Engineer: Which surface of the sporulation protein YqfC, from Eubacteriales, does this nanobody cover? These are the sequences, each numbered sequentially rather than by an antibody scheme.

Target: MKKNKTKNILIKSIKKGLTEGIELPNEIVLNIPLITIIGKNKIVIENFKNIVQYSNENIKVNTSCGIFEIVGKSLFLKELNKNKILIKGILKQFEFM

Starting nanobody: QVQLVESGGGLVQAGGSLRLSCTASGRTSGIIEIAWFRQAPGKERDRVSAIMWSGGKTWYHDSVKGRFTISRDNAKNTVYLQMNSLKPEDTAVYYCAALVNVDYPTNILEKYWGQGTQVTVSS

Predicted structure:
């Protein structure tokens, strides 16, 4: 059900872009996560599904591209809403699992 | 759906002690973590200490290690922050925050904040 709604939105956005000659952002067209790493102490994640694991050393976020894992120290969620996660702490490693 | 009420703030001389309380009510079954944050005027809100609900693992910011102790009571609805050897730089509004899983099948997390309690440490 969610997959069908997302596909219909994507098709409509592609048709609008082709008709108007406007390039669409990949995040809208493909529903992929936007992950922004700022220095060594902040990560912003948008277009995520849910948080799979939370601890002060390890955070795992489910996305359309797979589970994104953050490994570090003193990690916490400074901001959390349906559209955005702001993670702060000492960042050591991050990868898609 | 979770309400947090802080208490125990006040004025104390440097070297003194205060004990803060955070009482959670409402749908508390999904609590993952309770944390204390503090905010001095003109500063960002910083995390001071935290306790994980499962297992009781604690965390402390380096600036308060050895002076502050976070704990929870057996009823599991109240978290305490014992603040000893207080310094003027500890002056701030202290906020309690809860990270809560509000939908177990999908792990939808929400963050709730208390109203804050003032701590003032005079020299």
């Amino acid at each position: 059900m969610k997959k069908n709604k997302t596909k219909n939105i994507l098709i409509k956005s592609i048709k609008k872009g082709l008709t108007e000659g406007i390039e669409l952002p990949n995040e809208i067209v493909l529903n992929i996560p936007l992950i922004t790493i700022i220095g060594k102490n902040k990560i912003v994640i948008e277009n995520f599904k849910n948080i799979v694991q939370y601890s002060n050393e390890n955070i795992k976020v489910n996305t359309s591209c797979g589970i994104f894992e953050i490994v570090g120290k003193s990690l916490f969620l400074k901001e959390l809403n349906k559209n955005k996660i702001l993670i702060k702490g000492i960042l050591k490693q991050f990868e898609f699992m | 759906q979770v309400q947090l009420v802080e208490s125990g703030g006040g004025l104390v001389q440097a070297g003194g002690s205060l004990r803060l309380s955070c009482t959670a009510s409402g749908r508390t079954s999904g609590i993952i973590e309770i944390a204390w944050f503090r905010q001095a005027p003109g500063k960002e809100r910083d995390r001071v200490s935290a306790i994980m609900w499962s297992g009781g693992k604690t965390w402390y910011h380096d600036s308060v290690k050895g002076r502050f102790t976070i704990s929870r009571d057996n009823a599991k609805n109240t978290v305490y922050l014992q603040m000893n050897s207080l310094k003027p730089e500890d002056t701030a509004v202290y906020y309690c925050a809860a990270l809560v899983n509000v939908d177990y099948p999908t792990n939808i997390l929400e963050k709730y904040w208390g109203q804050g309690t003032q701590v003032t440490v005079s020299s």

Analyst: It covers strands and adjoining loops, mainly target residues Asn50 to Glu57 and Ser74 to Lys78, where hydrophobic side chains mix with polar and charged ones. Every structure and effect here comes from a model's assessment of the interface, not from measurement.

Target Tyr54 lies against binder Glu33, Met52 and Leu99, while target Phe76 meets framework Phe37 and Arg47. Binder Glu44 forms salt bridges with target Lys78 and Lys88, and CDR3 reaches target Asn50, Ile51 and Leu77. This design is our initial reference, and a mutant that outranks the reference replaces it.

Engineer: What happens with W59N in CDR2 and N107D in CDR3?

Analyst: The pair is predicted to impair binding. Binder Trp59 rests against target Ser74 and hydrogen-bonds to it, while Asn107 only grazes target Asn50, Ile51 and Val52. The mutant has no reliable pose. Losing the broad ring could matter, as could adding a charge.

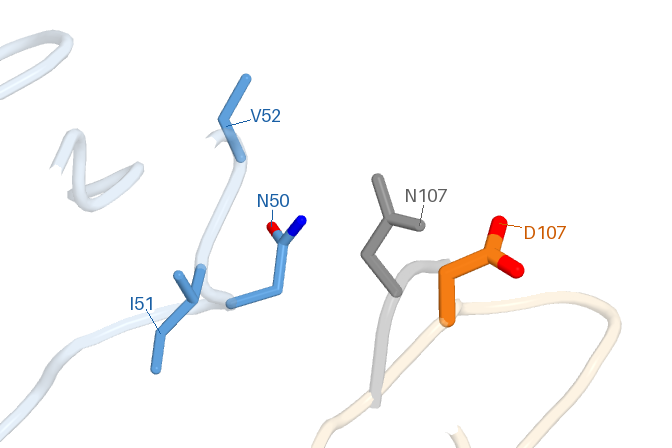
N107D is overlaid on the reference pose near target Asn50, Ile51 and Val52, with the old side chain gray, the new one orange and the target blue. The close-ups each come from a single predicted structure, whose polar contacts are dashed; the description keeps to bonds found in a majority of the models.

Engineer: And E33H in CDR1 with L109F in CDR3?

Analyst: This mutant ranks lower. Binder Glu33 hydrogen-bonds to target Tyr54 and Asn56, and Leu109 sits against target Ile51. Rigid rings may fit these sites poorly, but the model cannot place the mutant confidently enough to tell.

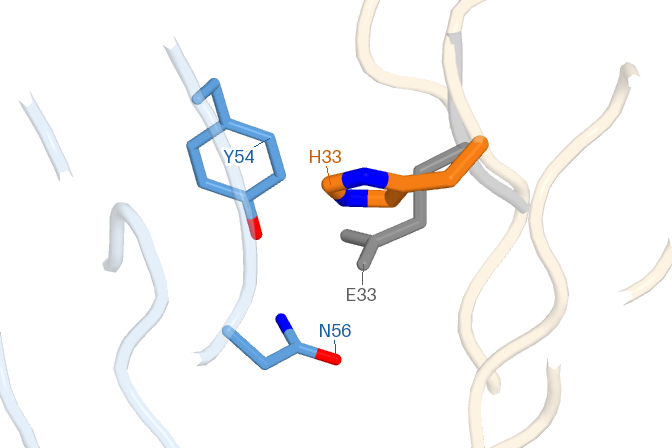
E33H is overlaid on the reference pose beside target Tyr54 and Asn56.

Engineer: How about T106S and L109Q, both in CDR3?

Analyst: Predicted binding is greatly improved, and this becomes the reference. Binder Gln109 keeps leucine's packing against target Ile51 and adds a hydrogen bond to its backbone. Glutamine plausibly suits a strand that offers both a greasy side chain and an accessible peptide group.

Ser106 loses threonine's backbone hydrogen bond to target Asn50, but binder Asn107 now makes one. Target Asn56 trades its bond to Glu33 for one to Arg47 and gains packing from Trp59. With so much shifting, neither change earns sole credit.

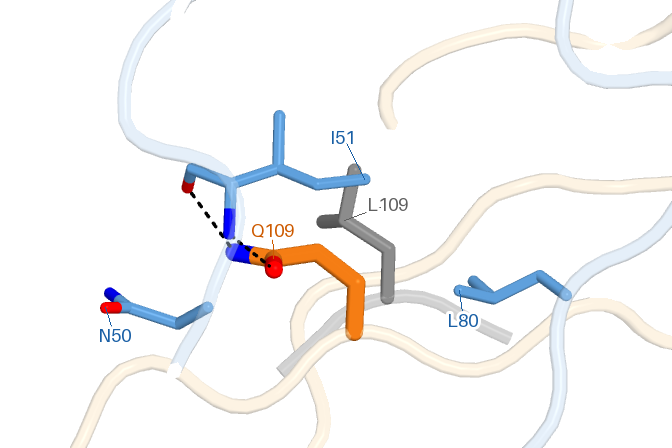
L109Q is shown with target Asn50, Ile51 and Leu80.

Engineer: What about E33Y with K111Q in CDR3?

Analyst: They are predicted to be very harmful. Binder Glu33 packs and hydrogen-bonds at target Tyr54, while Lys111 bonds to the backbone of target Leu77 and leans on Leu80. No dependable pose emerges. Tyrosine may crowd the first site, or the shorter glutamine may leave the second poorly covered.

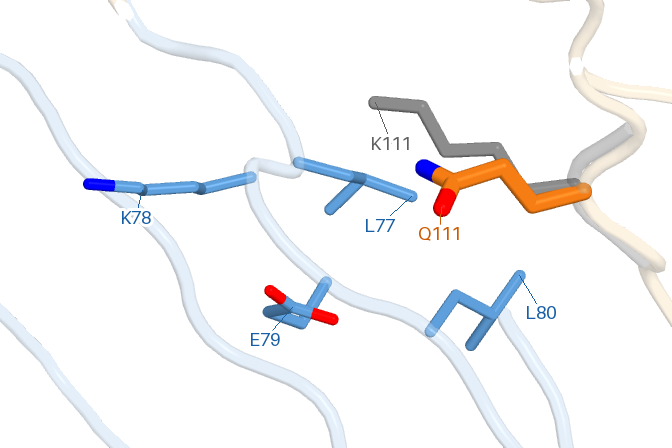
K111Q is superimposed on the reference pose near target Leu77, Lys78, Glu79 and Leu80.

Engineer: Suppose CDR3 takes S106A and I108A.

Analyst: That ranks far lower. Binder Ser106 merely brushes target Asn50, as Ile108 does Lys49, yet the mutant's placement becomes uncertain. Such light contacts don't explain the drop; an effect on the loop's shape is one possibility.

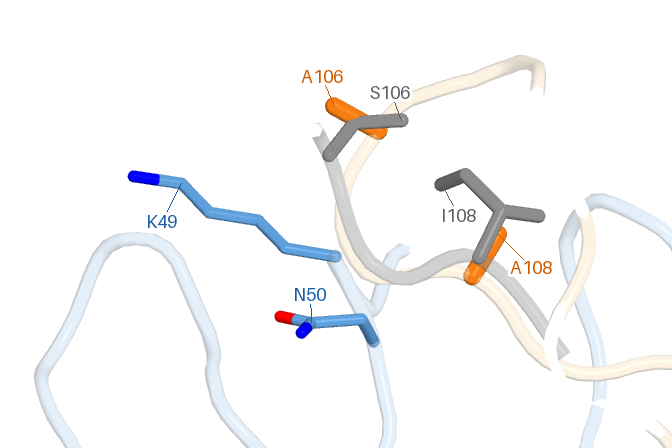
I108A and S106A are overlaid on the reference pose near target Lys49 and Asn50.

Engineer: What do L99I and K111M do in CDR3?

Analyst: They are predicted to improve binding, and both carry forward. Binder Ile99 touches target Tyr54 and Leu77 just as leucine does. Met111 gives up lysine's hydrogen bond but lies against target Leu77, Glu79 and Leu80. A flexible, uncharged chain seems well suited to those leucines, although the changes arrive together.

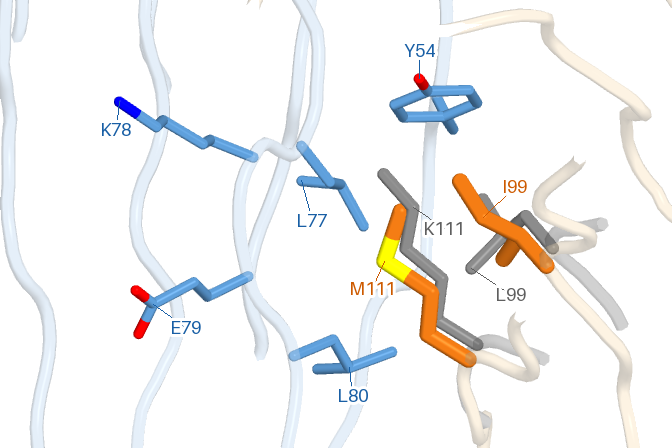
K111M and L99I are shown with target Tyr54 and Leu77 through Leu80.

Engineer: And W59Y with M111F?

Analyst: Predicted binding is sharply reduced. Binder Trp59 covers target Asn56 and Ser74, and Met111 fits along the Leu77 to Leu80 stretch. The mutant lacks a trustworthy pose. Phenylalanine may be too rigid to follow methionine's path, though tyrosine could also contribute.

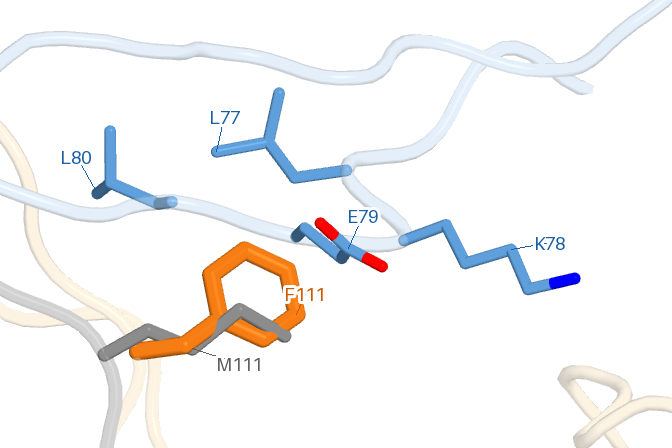
M111F is superimposed on the reference pose beside target Leu77 through Leu80.

Engineer: What about W59F with N107S?

Analyst: These are predicted to be harmless, but the reference stays. Binder Phe59 retains packing on target Asn56 while losing Ser74, and Ser107 loses the backbone hydrogen bond to target Asn50. Binder Asp46 gains a salt bridge to target Lys88, which might compensate. Neither lost bond appears indispensable.

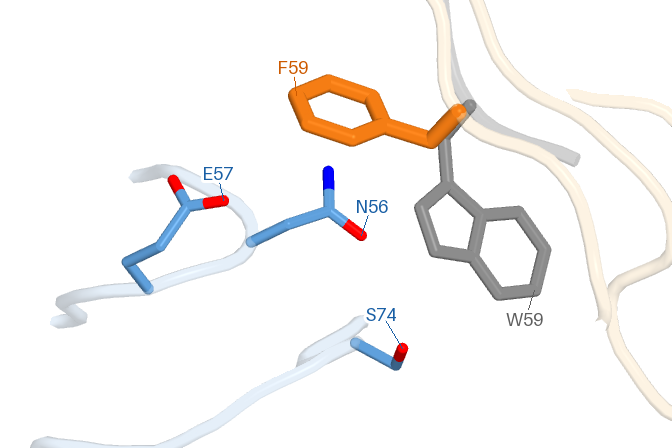
W59F is shown with target Asn56, Glu57 and Ser74.

Engineer: How do I108E and Q109M fare?

Analyst: The mutant ranks lower. Binder Glu108 loses isoleucine's faint contact with target Lys49 and Asn50. Met109 spreads across target Ile51, Gln53 and Tyr54, but lacks glutamine's backbone-binding amide. Binder Arg47 and Trp59 release target Asn56, and the bond to Asn50 moves from Asn107 to Ser106. Broader packing apparently fails to offset the disturbance.

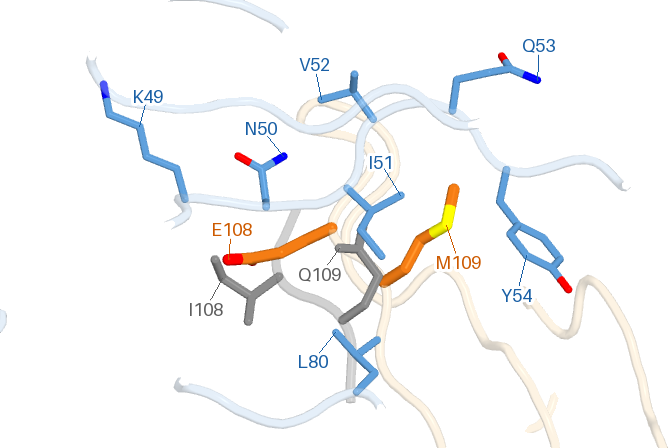
Q109M and I108E are shown with target Lys49 through Tyr54 and Leu80.

Engineer: What if we combine I99F and M111W?

Analyst: They are predicted to impair binding severely. Binder Ile99 and Met111 both meet target Leu77, with Tyr54 on one side and Leu80 on the other. No convincing pose remains, and I suspect that this shared space cannot hold the large rings.

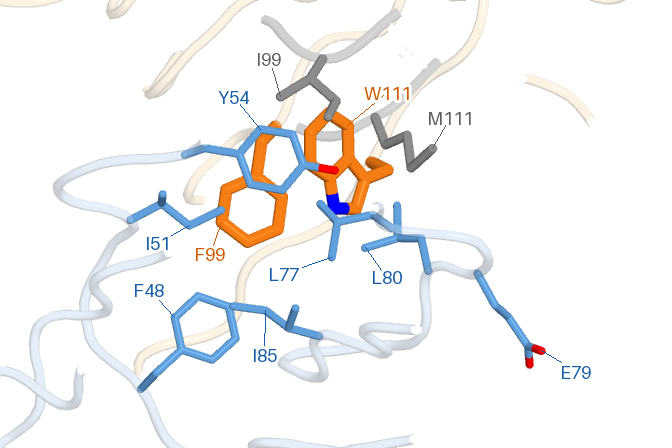
M111W and I99F are overlaid on the reference pose near target Tyr54, Leu77, Glu79 and Leu80.

Engineer: And S106G with E110Q in CDR3?

Analyst: Predicted binding is essentially unchanged, so the reference holds. Binder Gly106 loses serine's glancing contact with target Asn50, and Gln110 skims target Leu80 as glutamate does. Neither the hydroxyl nor the charge seems necessary, which casts more suspicion on I108A in the double alanine mutant.

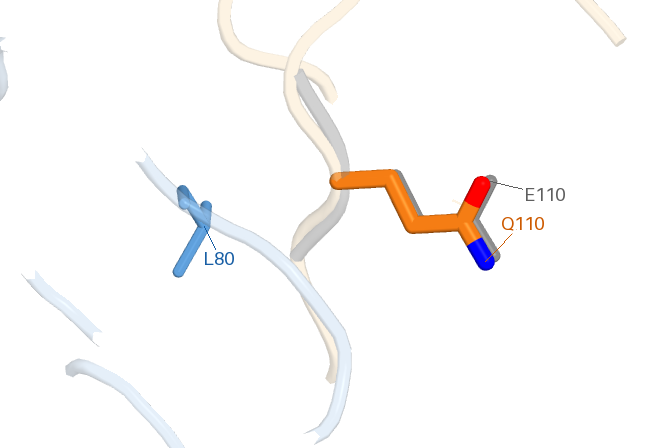
E110Q is shown beside target Leu80.

Engineer: What about I99L with V102T, also in CDR3?

Analyst: It ranks about level, and neither is kept. Binder Leu99 still meets target Tyr54 and Leu77, and residue 102 has no lasting target contact either way. Binder Met111 loses target Glu79, while Asp46 pairs with target Lys88. Leucine's apparent equivalence suggests that K111M drives the earlier gain.

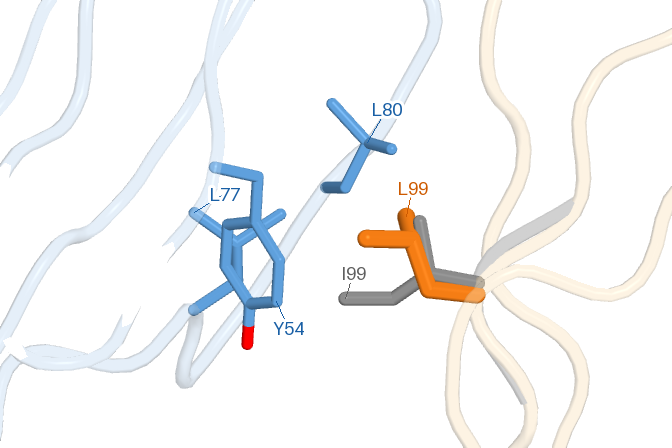
I99L is shown with target Tyr54, Leu77 and Leu80.

Engineer: How do Y104P and S106N affect things?

Analyst: They are predicted to be helpful, giving a new reference. Binder residue 104 makes no persistent target contact as tyrosine or proline, and Asn106 brushes target Asn50 as lightly as serine. The contacts leave the gain unexplained. Proline restricts backbone motion, so it might steady CDR3.

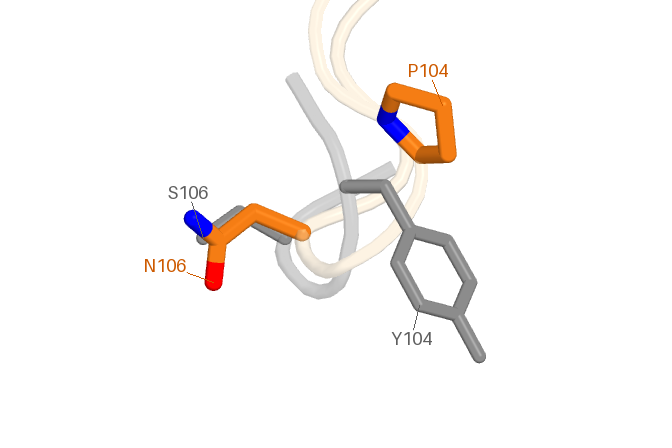
S106N and Y104P are shown, with no target residue near enough to draw.

Engineer: What about I32V in CDR1 with I108F?

Analyst: Predicted binding is greatly reduced. Binder Val32 loses isoleucine's slight touch on target Tyr54. Phe108 packs against target Lys82, whereas isoleucine grazes Lys49 and Asn50. A new contact evidently guarantees nothing; either isoleucine may help to shape its own loop.

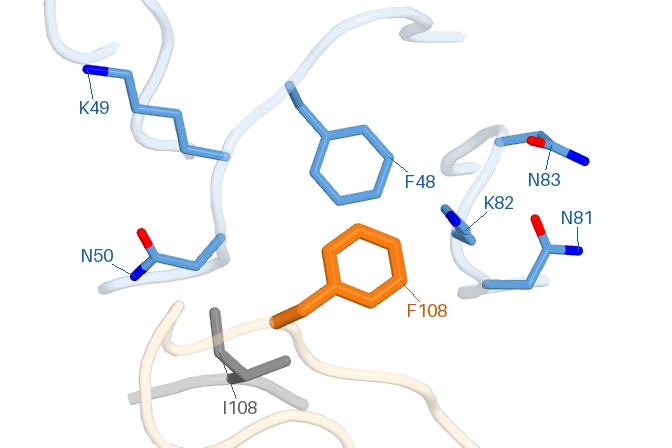
I108F is shown near target Lys49, Asn50 and Lys82.

Engineer: And Q109Y with M111W?

Analyst: That mutant ranks much lower. It replaces binder Gln109, which bonds to the target Ile51 backbone, and Met111, which lies along target Leu77 to Leu80. Its pose is unresolved, but rings plausibly fit badly where slender, flexible chains sit.

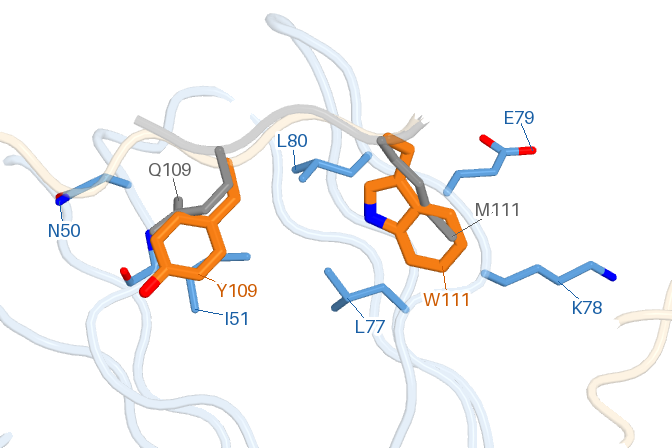
Q109Y and M111W are overlaid on the reference pose near target Asn50, Ile51 and Leu77 through Leu80.

Engineer: What happens with I32Y and K57R in CDR2?

Analyst: They are predicted to be strongly harmful. Binder Arg57 preserves lysine's salt bridge to target Glu57, and Tyr32 loses only a marginal contact with target Tyr54. These contacts don't account for so large a drop, and either change could be responsible.

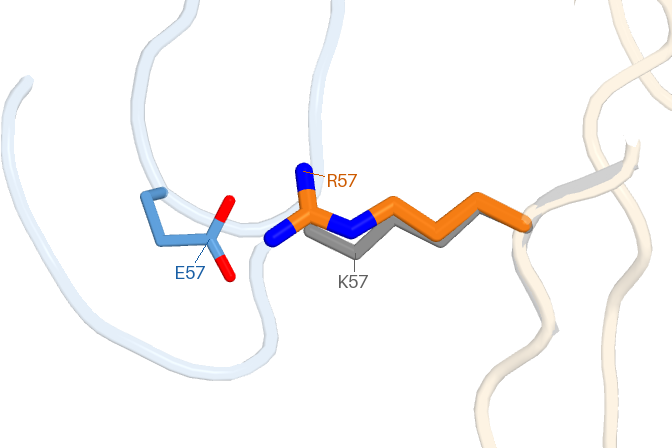
K57R is shown beside target Glu57.

Engineer: And K57R paired with I99W?

Analyst: Predicted binding is again heavily reduced, this time without a credible pose. Arginine could in principle still pair with target Glu57, whereas tryptophan may overfill binder Ile99's place against target Tyr54 and Leu77. Still, K57R appears in both mutants and cannot be cleared.

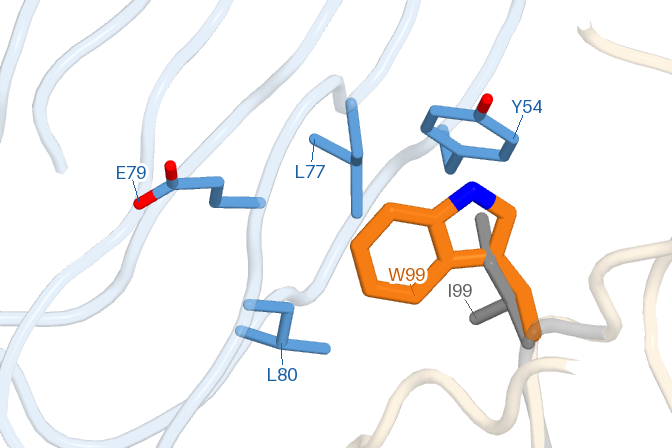
I99W is superimposed on the reference pose near target Tyr54, Leu77, Glu79 and Leu80.

Engineer: What about I99L with N106S?

Analyst: The pair is predicted to be harmless, leaving the reference in place. Binder Leu99 keeps target Tyr54 and Leu77, Ser106 still skims target Asn50, and Met111 loses target Glu79. Since serine returns without evident cost, Pro104 is the likelier source of the gain it shares with Asn106.

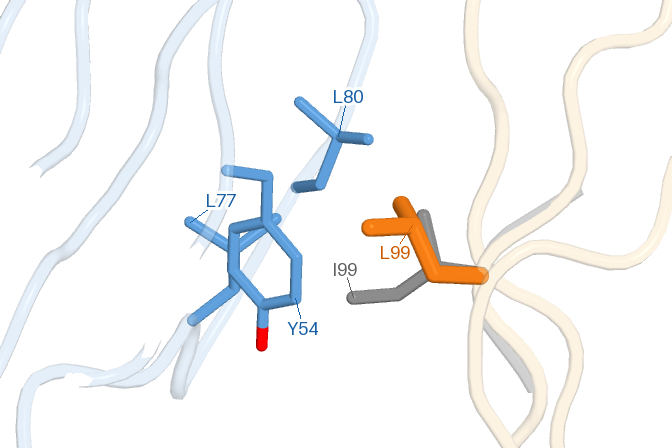
I99L is shown against target Tyr54, Leu77 and Leu80.

Engineer: And K57Y with I99E?

Analyst: These are predicted to impair binding badly. Tyrosine removes the binder's positive charge opposite target Glu57, and glutamate puts a negative one where Ile99 meets target Tyr54 and Leu77. Either could be costly, but no reliable pose is available to inspect.

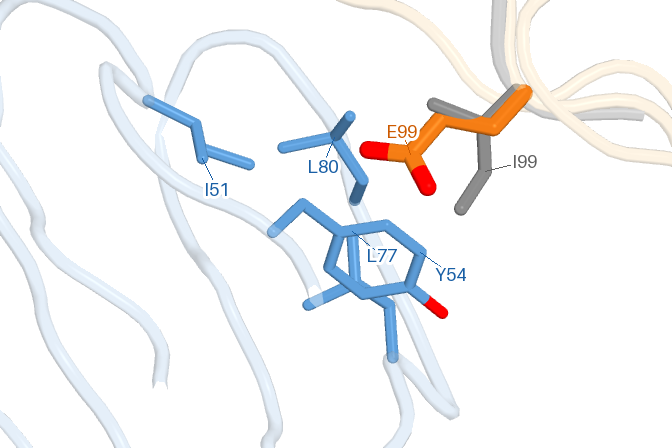
I99E is overlaid on the reference pose near target Ile51, Tyr54, Leu77 and Leu80.

Engineer: Which design comes out best overall?

Analyst: The one carrying L99I, Y104P, T106N, L109Q and K111M relative to the start. It ranks far higher than the starting nanobody, and its interface is predicted with confidence.

Final nanobody: QVQLVESGGGLVQAGGSLRLSCTASGRTSGIIEIAWFRQAPGKERDRVSAIMWSGGKTWYHDSVKGRFTISRDNAKNTVYLQMNSLKPEDTAVYYCAAIVNVDPPNNIQEMYWGQGTQVTVSS

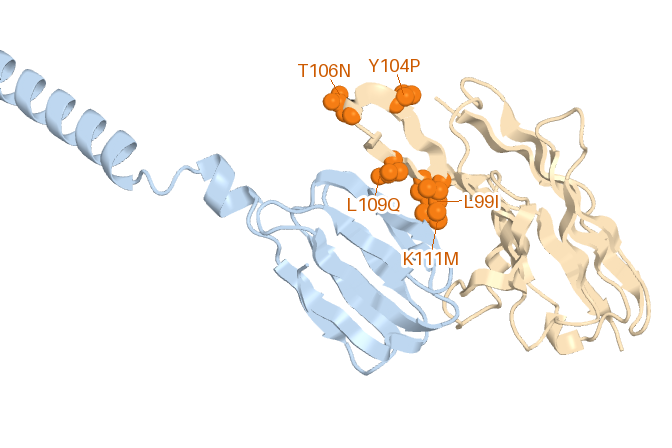
The final complex is shown with the target pale blue, the binder pale orange and side chains that differ from the start as orange spheres.

Engineer: So what does this target want from a binder?

Analyst: The predictions favor aliphatic packing bordered by polar contacts. Binder position 99 suits isoleucine or leucine against target Tyr54 and Leu77, and 111 suits methionine along Leu77, Glu79 and Leu80. Glutamine at 109 both packs on target Ile51 and bonds to its backbone, with Asn107 bonding nearby. Proline at 104 may help indirectly.

Around these, binder Glu33 and Met52 meet target Tyr54, Lys57 pairs with target Glu57, and tryptophan at 59 covers target Asn56, where phenylalanine also seems acceptable. The framework contributes too, though it is never varied: Phe37 and Arg47 flank target Phe76, Arg45 bonds through its backbone to Lys78, and Glu44 pairs with target Lys42, Lys78 and Lys88.

Because the changes come in pairs, the cautions are inferences. The predictions disfavor aromatic rings at binder positions 33, 99, 109 and 111, and a charge at 99. They also argue against replacing Lys57, Ile32 or Ile108, even though those isoleucines scarcely reach the target.